Designing a minibinder for an SRPBCC domain-containing protein

The target is an SRPBCC domain-containing protein from Methylocystis sp. B8.

Target sequence: MVQRHIETEIEIEAPAACVWGILTDFNHMPSWNPFITGISGNLAQGETLSLRIAPPGKPAMRFNPVVLALSPNSELRWLGRVFVKGLLDGEHYFLLEPLDEKRTRLRHGEIFSGLLAGMLSGMLPATQQGFEAMNSALKAQAEMRQKS

Starting binder sequence: MSEEEREEFRRRIIRDLERAIEDIEEAMRRGGNRDHLEFLLNHARRLVERLKRGTEDDESLEWIAFLTKIIRKYLEKYLNQ

Computed backbone of the complex, before any changes:
Amino acid sequence: MVQRHIETEIEIEAPAACVWGILTDFNHMPSWNPFITGISGNLAQGETLSLRIAPPGKPAMRFNPVVLALSPNSELRWLGRVFVKGLLDGEHYFLLEPLDEKRTRLRHGEIFSGLLAGMLSGMLPATQQGFEAMNSALKAQAEMRQKS
Amino acid sequence: MSEEEREEFRRRIIRDLERAIEDIEEAMRRGGNRDHLEFLLNHARRLVERLKRGTEDDESLEWIAFLTKIIRKYLEKYLNQ
């Protein structure tokens, strides 16, 4: 099976708990996030979420990922299936690393796998741009809250 | 999209998928990877049946069109002369 891996990174001047709180507040996600335009469900390991993403310049996609890992203030990871298992699967992750009590490094990535994963070359730049746009928006939200 | 535009778009996707089905069958005749091609054939046929029901919204049609393009690109390695 072919894999493709995208990872982006950004430093945020806010504590990991603050970043985590914004990231996991699904009700407010669409108000600030240009990439994840809808998300709902019970956030717990093994549960299925409802998700809508809108990569720049590509059709919006809806799917129901299963939460693979949930470590508060540290890791959120889920596995989404495009249509059927094995055709095109995406493992999406957010890793928060405290740099100190006021700063956090976010690593935001996805591992694509399945029969068609090797054909995604035309989509990868838009996906990376979407991740970077989300990272910047999350940074702005978190840093805005630190000013209060 | 208007209903007429959606209907025309849906029919175009069906034609592209039916062409992909023919290409999968040809790739199988040429001795391509049977497990992969049968998997793809089954799902391409299911997509055609789904589209023929006529119930997809604009976003779903766009995504199926994109998936169809990806499938056809994948098949090029079997049909390149």
């Amino acid at each position: 099976m072919v894999q493709r891996h995208i990872e982006t990174e950004i430093e945020i001047e806010a504590p990991a708990a603050c970043v985590w709180g914004i990231l996991t507040d699904f009700n407010h996600m669409p108000s600030w996030n240009p990439f994840i335009t809808g998300i709902s469900g019970n956030l717990a390991q093994g549960e299925t979420l409802s998700l809508r993403i809108a990569p720049p310049g590509k059709p919006a996609m809806r799917f129901n990922p299963v939460v693979l890992a949930l470590s508060p203030n540290s890791e959120l990871r889920w596995l989404g299936r495009v249509f059927v298992k094995g055709l095109l699967d995406g493992e999406h992750y957010f890793l928060l690393e405290p740099l100190d009590e006021k700063r956090t490094r976010l690593r935001h990535g996805e591992i694509f796998s399945g029969l068609l994963a090797g054909m995604l070359s035309g989509m990868l730049p838009a996906t990376q741009q979407g991740f970077e746009a989300m990272n910047s928006a999350l940074k702005a939200q978190a840093e805005m809250r630190q000013k209060s | 999209m208007s209903e007429e535009e959606r209907e025309e778009f849906r029919r175009r996707i069906i034609r592209d998928l039916e062409r992909a089905i023919e290409d999968i069958e040809e790739a199988m005749r040429r001795g391509g990877n049977r497990d992969h091609l049968e998997f793809l054939l089954n799902h391409a046929r299911r997509l055609v049946e789904r589209l023929k029901r006529g119930t997809e919204d604009d976003e779903s049609l766009e995504w199926i069109a994109f998936l169809t393009k990806i499938i056809r690109k994948y098949l090029e390695k079997y049909l390149n002369q």

All structures and effects on binding described here are computed, and none has been tested by experiment.

Step 1. Does mutating the binder's histidine 43 to glutamine give a variant that outperforms the starting design at binding? Prediction: yes, it outperforms it. In the binder's second helix, His43 rests against target Val84, while Gln43 reaches Phe83 as well. Binder Arg46 also gains contact with target Phe83, and binder Leu67 shifts from that ring to Val82. The flexible glutamine may fit this hydrophobic loop better than a rigid ring does. This variant becomes the working design.

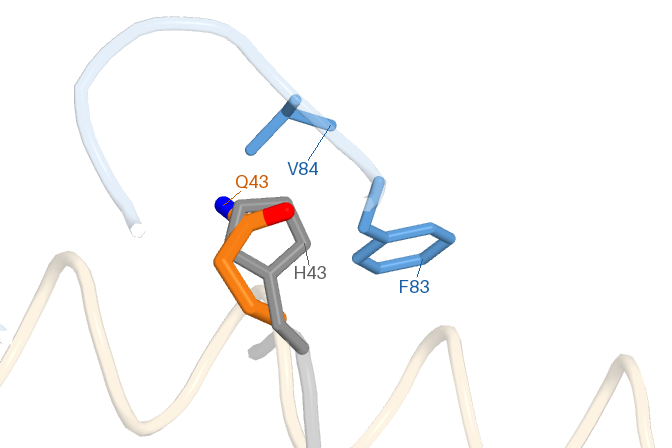
Histidine 43 to glutamine beside target Phe83 and Val84, with the old side chain in gray, the new one in orange and target residues in blue. These views use one predicted model apiece and draw its polar contacts as dashes; the discussion ignores those that don't recur across predictions.

Step 2. Would mutating the binder's phenylalanine 39 to histidine strengthen its grip on the target? Prediction: no, it greatly weakens the grip. Phe39, in the second helix, lies against target Val84, Gly86 and Leu87. With histidine there, the model finds no reliable bound arrangement. A smaller, more polar ring probably covers this nonpolar patch poorly, and Phe39 stays.

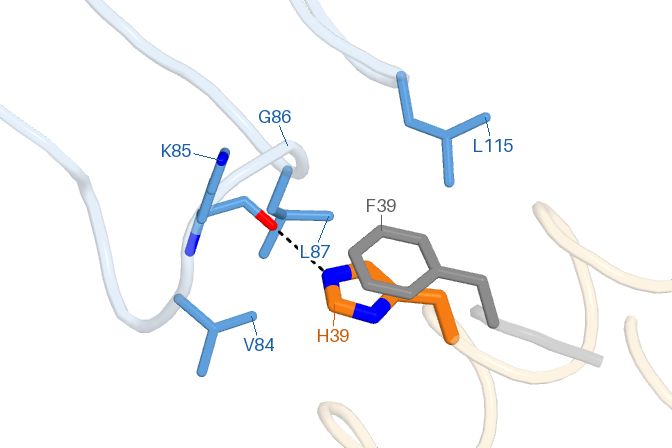
Phenylalanine 39 to histidine, with target Val84, Gly86 and Leu87.

Step 3. How does a variant with binder histidine 36 mutated to isoleucine stack up against the working design on binding? Prediction: far behind it. His36, in the second helix, touches target Met1 and Leu115. Isoleucine might seem a natural partner for them, yet the variant cannot be placed on the target with confidence. Its branching next to the backbone or its lack of a polar group could be responsible. His36 is retained.

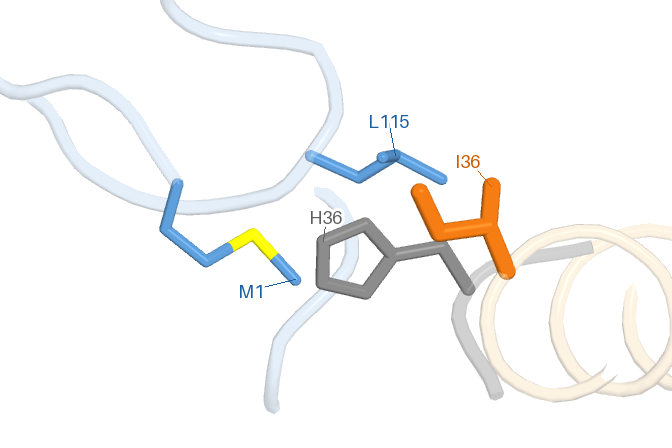
Histidine 36 to isoleucine, with target Met1 and Leu115.

Step 4. Does mutating binder histidine 36 to leucine make a stronger binder than the working design, or a weaker one? Prediction: a much weaker one. Again no dependable complex emerges. Leucine suits helices and branches farther from the backbone, so isoleucine's shape is unlikely to be the whole explanation. This position may need some polarity despite lying beside target Leu115. Leucine is discarded.

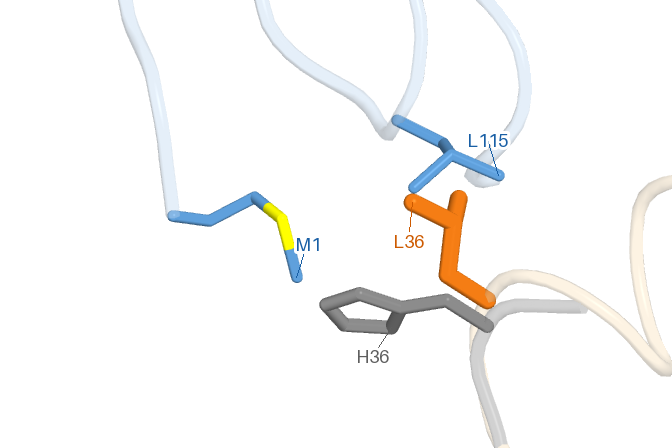
Histidine 36 to leucine, laid onto the earlier design's pose near target Met1 and Leu115.

Step 5. Does the binder outperform the working design after mutating arginine 46 to phenylalanine, leucine 47 to isoleucine, glutamate 59 to tyrosine and tyrosine 74 to methionine? Prediction: no, it binds far less well. In the working design, Arg46 and Leu47 of the second helix meet target Phe83. In the third helix, Glu59 forms salt bridges to target Arg52 and Arg62, and Tyr74 covers target Leu115, Leu116 and Met119. The variant has no trustworthy placement. Losing the charge pairing could hurt, but no single mutation can be blamed, and all are dropped.

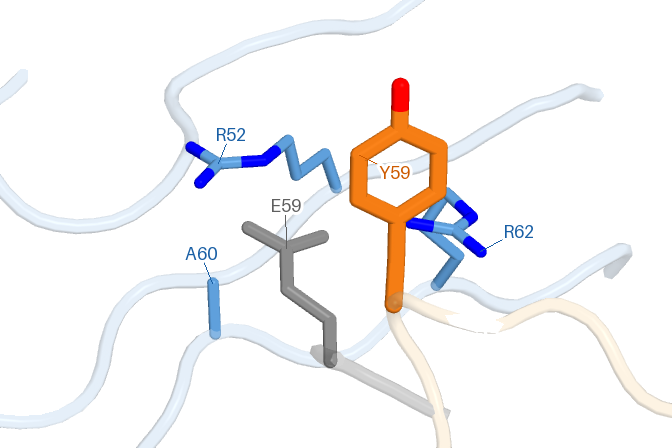
Glutamate 59 to tyrosine, laid onto the earlier design's pose near target Arg52, Ala60 and Arg62.

Step 6. Would mutating binder tyrosine 74 to serine tighten binding? Prediction: no, it loosens it sharply. Serine keeps a hydroxyl but lacks the ring that spans target Leu115, Leu116 and Met119, and the binding geometry becomes uncertain. This suggests that the patch needs a broad nonpolar surface against it. The working design keeps Tyr74.

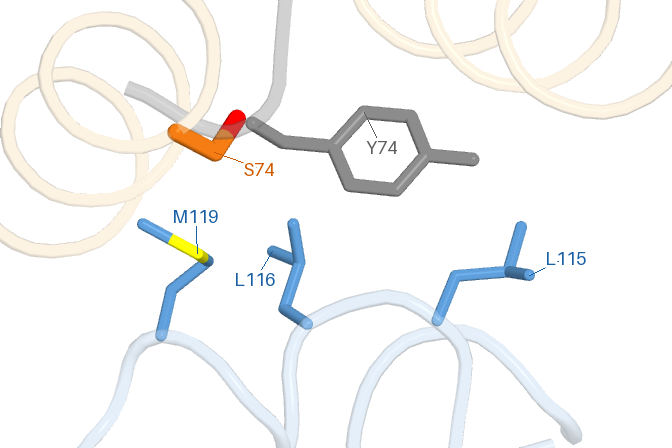
Tyrosine 74 to serine, with target Leu115, Leu116 and Met119.

Step 7. Where does mutating binder glutamate 62 to asparagine leave binding relative to the working design? Prediction: far ahead. Glu62, in the third helix, leans on target Pro59. Asn62 keeps that contact and adds a hydrogen bond to the backbone of target Ala60. Nearby, binder Glu59 settles against target Arg52 and Met61, and binder Trp63 against target Phe83. Unlike a charged carboxylate, asparagine's amide can donate as well as accept hydrogen bonds, which may help anchor this loop. Asn62 joins Gln43 in the working design.

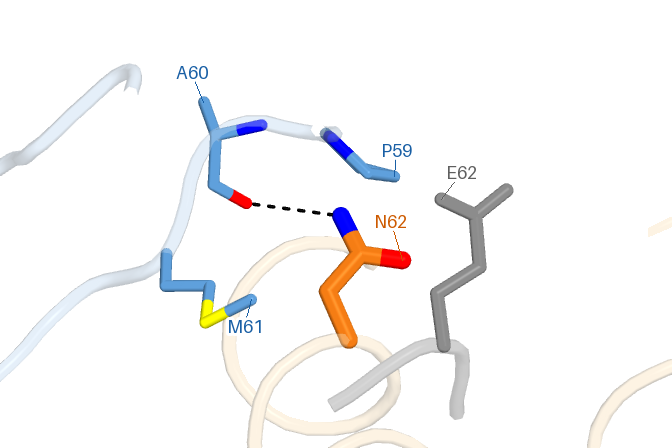
Glutamate 62 to asparagine, with target Pro59, Ala60 and Met61.

Step 8. Which better describes the variant with binder isoleucine 71 mutated to valine, a stronger binder or a weaker one? Prediction: a much weaker one. Either side chain, in the third helix, only grazes target Leu116. Elsewhere, binder His36, Arg46 and Glu59 lose contact with target Met1, Phe83 and Met61, respectively. The local contacts do not explain so large a drop, though Ile71 may support the binder's own fold. It is kept.

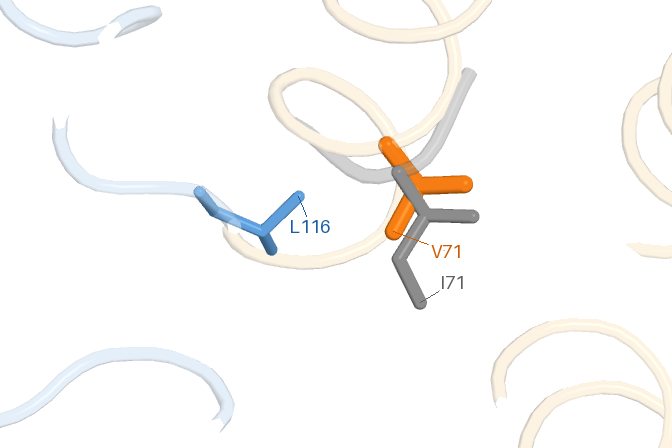
Isoleucine 71 to valine, with target Leu116.

Step 9. Does mutating the binder's arginine 46 to leucine, leucine 47 to phenylalanine, glutamate 59 to glutamine and leucine 67 to isoleucine improve on the working design's binding? Prediction: no, it underperforms. Leu46 loses the contact with target Phe83, while Phe47 maintains it. Gln59 gives up the salt bridge to target Arg52 and hydrogen-bonds to the backbone of target Arg62. Ile67, in the third helix, trades target Leu87 for Leu116. Binder Arg50, Trp63 and Ile64 gain contacts, while His36, Gln43 and Asn62 lose some. The mutations' separate effects are unknown, and none is carried forward.

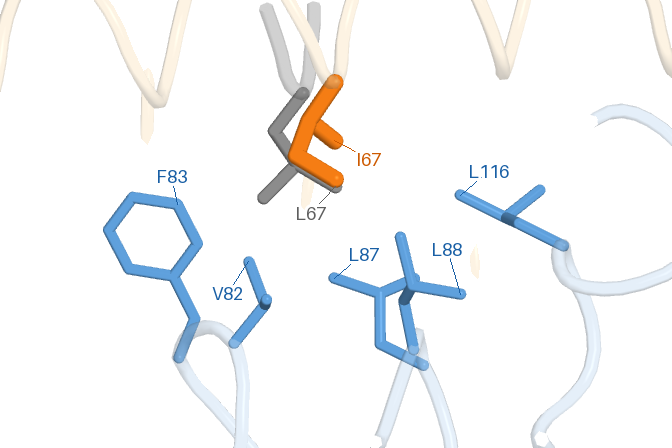
Leucine 67 to isoleucine, with target Val82, Phe83, Leu87 and Leu116.

Step 10. Would mutating binder leucine 67 to arginine give a firmer hold on the target? Prediction: no, a far weaker one. Leu67 nestles among target Val82, Phe83 and Leu87. Arginine adds a hydrogen bond to the Val82 backbone but loses Leu87, and binder Phe39 comes away from target Val84 and Gly86. Binder Leu40 and Ile71 pick up contacts, but these gains probably cannot repay the cost of putting a charge among hydrophobic side chains. Leu67 remains.

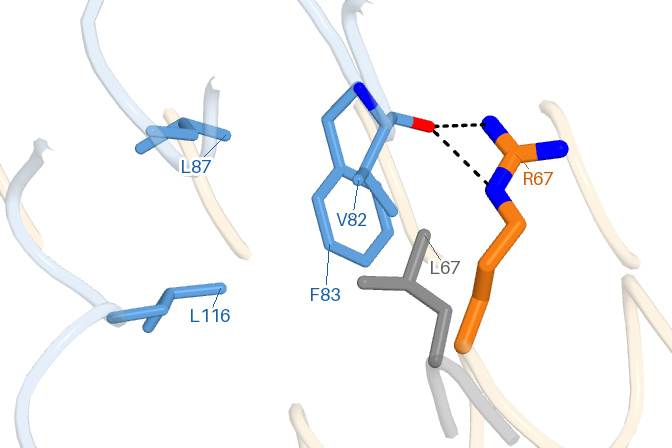
Leucine 67 to arginine, with target Val82, Phe83 and Leu87.

Step 11. How does mutating binder phenylalanine 66 to isoleucine compare with the working design on binding? Prediction: it falls behind. From the third helix, Phe66 bridges target Met61 and Met123, whereas isoleucine reaches only Met61. Binder Lys73 also loses a hydrogen bond to the backbone of target Met119. Hydrophobicity alone seems insufficient without the ring's reach, and the mutation is set aside.

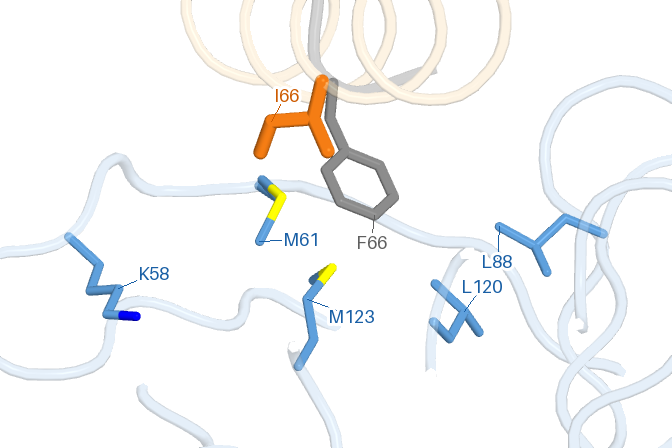
Phenylalanine 66 to isoleucine, with target Met61, Leu88 and Met123.

Step 12. Is the binder stronger or weaker with its aspartate 57 mutated to glycine? Prediction: neither, it binds about equally well. Asp57, in the loop before the third helix, forms a salt bridge with target Arg62, while glycine makes no lasting contact. That charge pair apparently adds little, perhaps because water competes for it. Binder His36 also loses target Met1, so that contact looks dispensable too. With nothing gained, Asp57 stays.

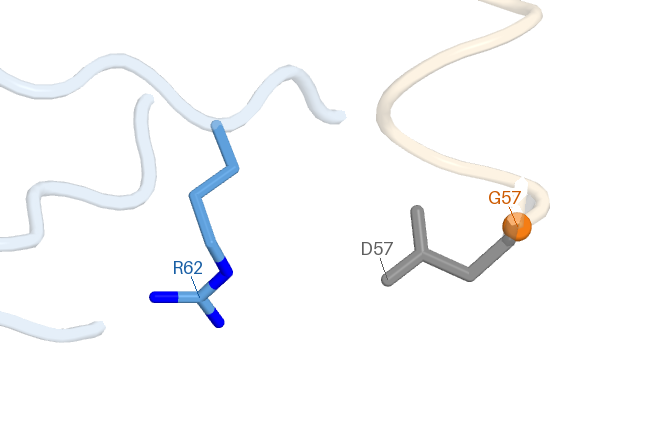
Aspartate 57 to glycine, with target Arg62.

Step 13. Does the variant with binder phenylalanine 66 mutated to tyrosine outperform the working design at binding? Prediction: no, it underperforms by a wide margin. Tyr66 keeps target Met123 but leaves Met61 for Lys58 and Pro59. The hydrogen bond from binder Asn62 to the backbone of target Ala60 also disappears. The added hydroxyl may be hard to accommodate between the methionines, redirecting the ring and disturbing its neighbors. Phe66 is retained.

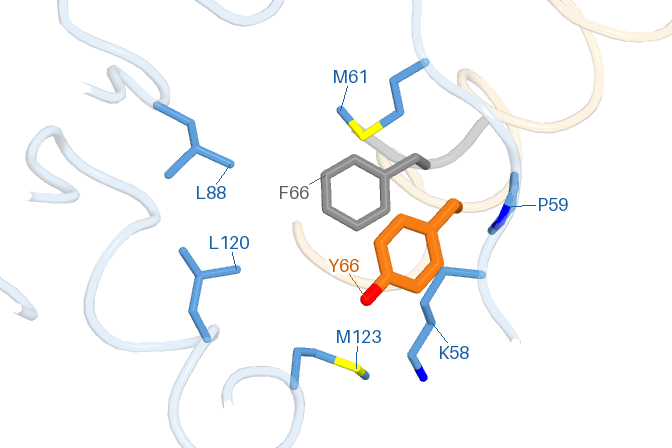
Phenylalanine 66 to tyrosine, with target Lys58, Pro59, Met61 and Met123.

Step 14. Would mutating binder isoleucine 70 to asparagine strengthen the grip? Prediction: no, it weakens it severely. Ile70, in the third helix, presses against target Leu116 and Met119, and with asparagine the model settles on no convincing complex. The amide that helps at binder position 62 would here face greasy side chains, probably without a hydrogen-bond partner. The working design is unchanged.

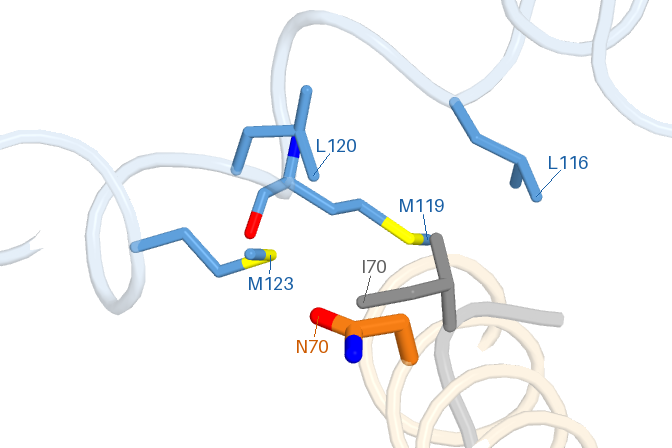
Isoleucine 70 to asparagine, with target Leu116, Met119 and Leu120.

Step 15. How does the binder stack up against the working design after mutating arginine 46 to valine, aspartate 57 to tryptophan, tryptophan 63 to phenylalanine and tyrosine 74 to isoleucine? Prediction: far behind it on binding. Trp63, in the third helix, spans target Met61, Phe63, Val82 and Phe83, which a smaller ring may struggle to do. The other mutations alter the partners of target Phe83, Arg62 and the Leu115 patch. With no reliable structure for the complex, the cause stays unresolved, and the whole set is dropped.

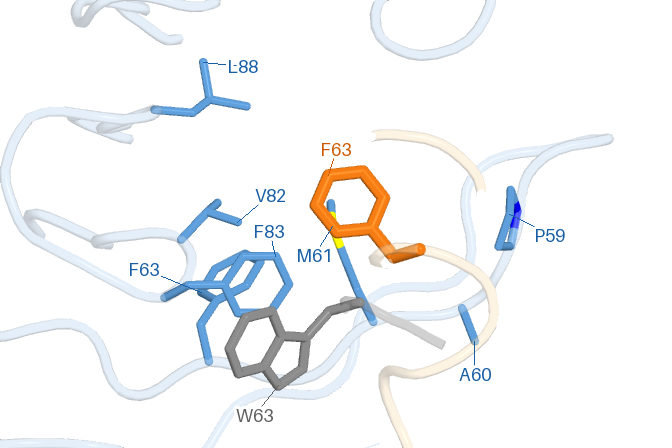
Tryptophan 63 to phenylalanine, with target Met61, Phe63, Val82 and Phe83.

Step 16. Does a stronger or a weaker binder result from mutating its glutamine 43 to glutamate, arginine 46 to threonine, glutamate 59 to lysine and tyrosine 74 to tryptophan? Prediction: a much weaker one. How it would sit on the target is unclear. Glu43 would bring a charge to target Phe83 and Val84, Thr46 might fall short of Phe83, Lys59 could repel target Arg52, and Trp74 might crowd the Leu115 patch. Any of these could contribute, and none is adopted.

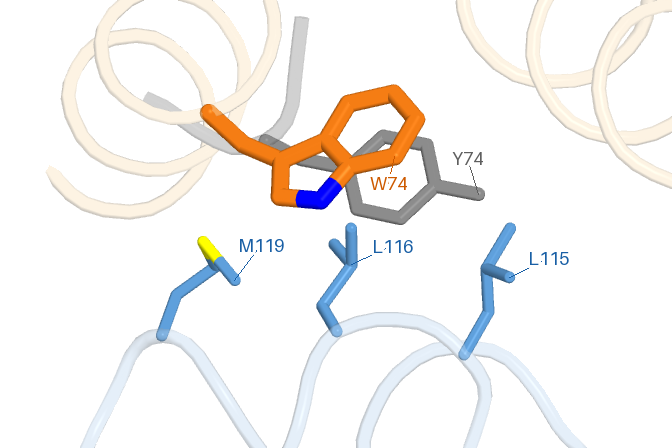
Tyrosine 74 to tryptophan, laid onto the earlier design's pose near target Leu115, Leu116 and Met119.

Step 17. Does the binder outperform the working design after mutating histidine 36 to lysine, glutamate 56 to aspartate, isoleucine 70 to leucine and tyrosine 74 to phenylalanine? Prediction: yes, it binds better. Lys36 keeps target Leu115, lets go of Met1 and retains a polar end. Binder loop position 56 has no persistent target contact before or after. Leu70 adds target Leu120 to Leu116 and Met119, while Phe74 covers the same patch as tyrosine without a hydroxyl. Binder Leu67 also gains target Leu116. Fuller hydrophobic packing is a plausible cause, though no mutation can be credited alone. All four enter the working design.

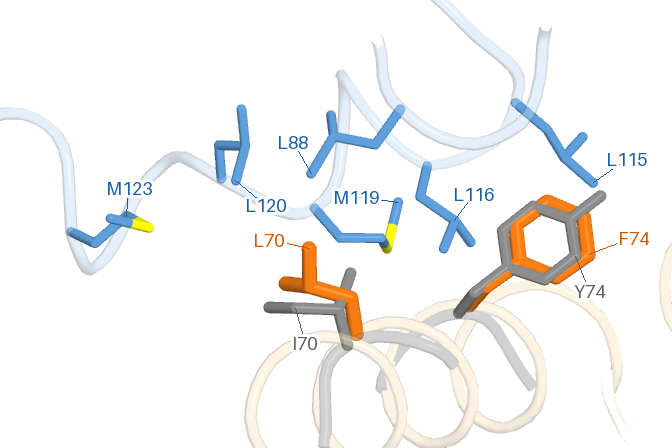
Isoleucine 70 to leucine and tyrosine 74 to phenylalanine, with target Leu115, Leu116, Met119 and Leu120.

Step 18. Would mutating binder phenylalanine 66 to arginine strengthen the hold on the target? Prediction: no, it weakens it. Phe66 now touches target Met61, Leu88 and Met123. Arginine keeps only Met61, and binder Leu67 loses target Leu116. Together with the isoleucine and tyrosine variants, this suggests that the site prefers a broad, wholly nonpolar ring. Phe66 stays.

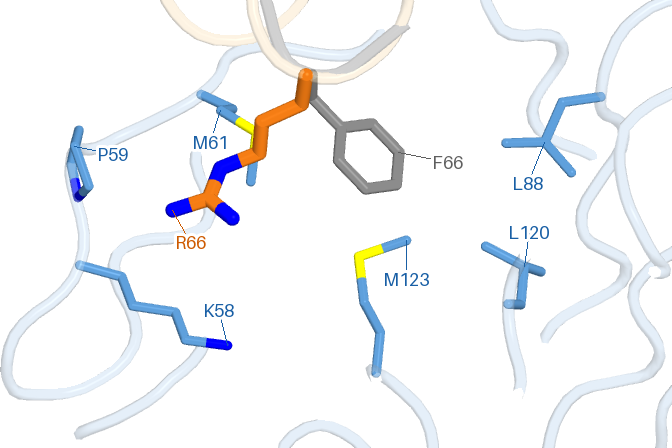
Phenylalanine 66 to arginine, with target Met61, Leu88 and Met123.

The best design overall comes from step 17 and carries Lys36, Gln43, Asp56, Asn62, Leu70 and Phe74. It has a confidently modeled interface and is predicted to bind far better than the starting design.

Final binder sequence: MSEEEREEFRRRIIRDLERAIEDIEEAMRRGGNRDKLEFLLNQARRLVERLKRGTDDDESLNWIAFLTKLIRKFLEKYLNQ

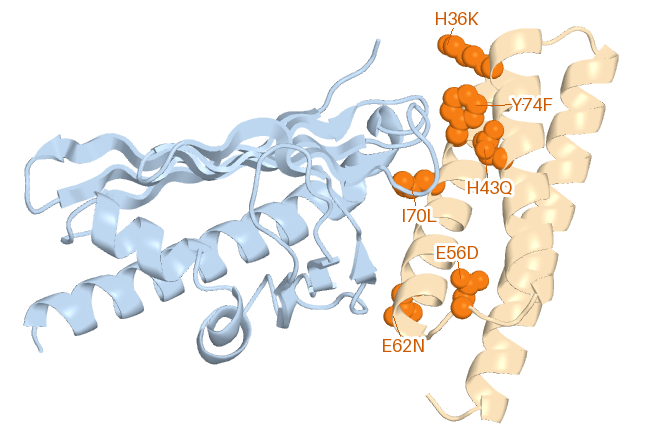
The whole final complex, with the target in pale blue, the binder in pale orange and side chains that differ from the start as orange spheres.

The predictions favor a binder that lays a hydrophobic face against this target. Binder Phe39 and Leu67 cover the target loop from Val82 to Leu87, and Phe66 reaches across target Met61, Leu88 and Met123. Binder Trp63 lies against target Met61, Phe63, Val82 and Phe83, although it is never mutated alone. The target patch around Leu115, Leu116 and Met119 appears to want an aliphatic side chain at binder position 70 and an aromatic ring at 74.

Polar groups are favored in particular places on the binder: asparagine at 62 to hydrogen-bond with the target backbone, glutamine at 43 beside target Phe83 and Val84, and histidine or lysine at 36. Binder Glu59 complements target Arg52 and Arg62, though its individual worth is untested, while the salt bridge from binder Asp57 appears optional.

The predictions argue against adding polarity or charge at binder positions 39, 66, 67 and 70, against shrinking Phe66 or Ile71, against serine at 74, and against leucine or isoleucine at 36. A new hydrogen bond looks most useful when the surrounding hydrophobic packing stays intact.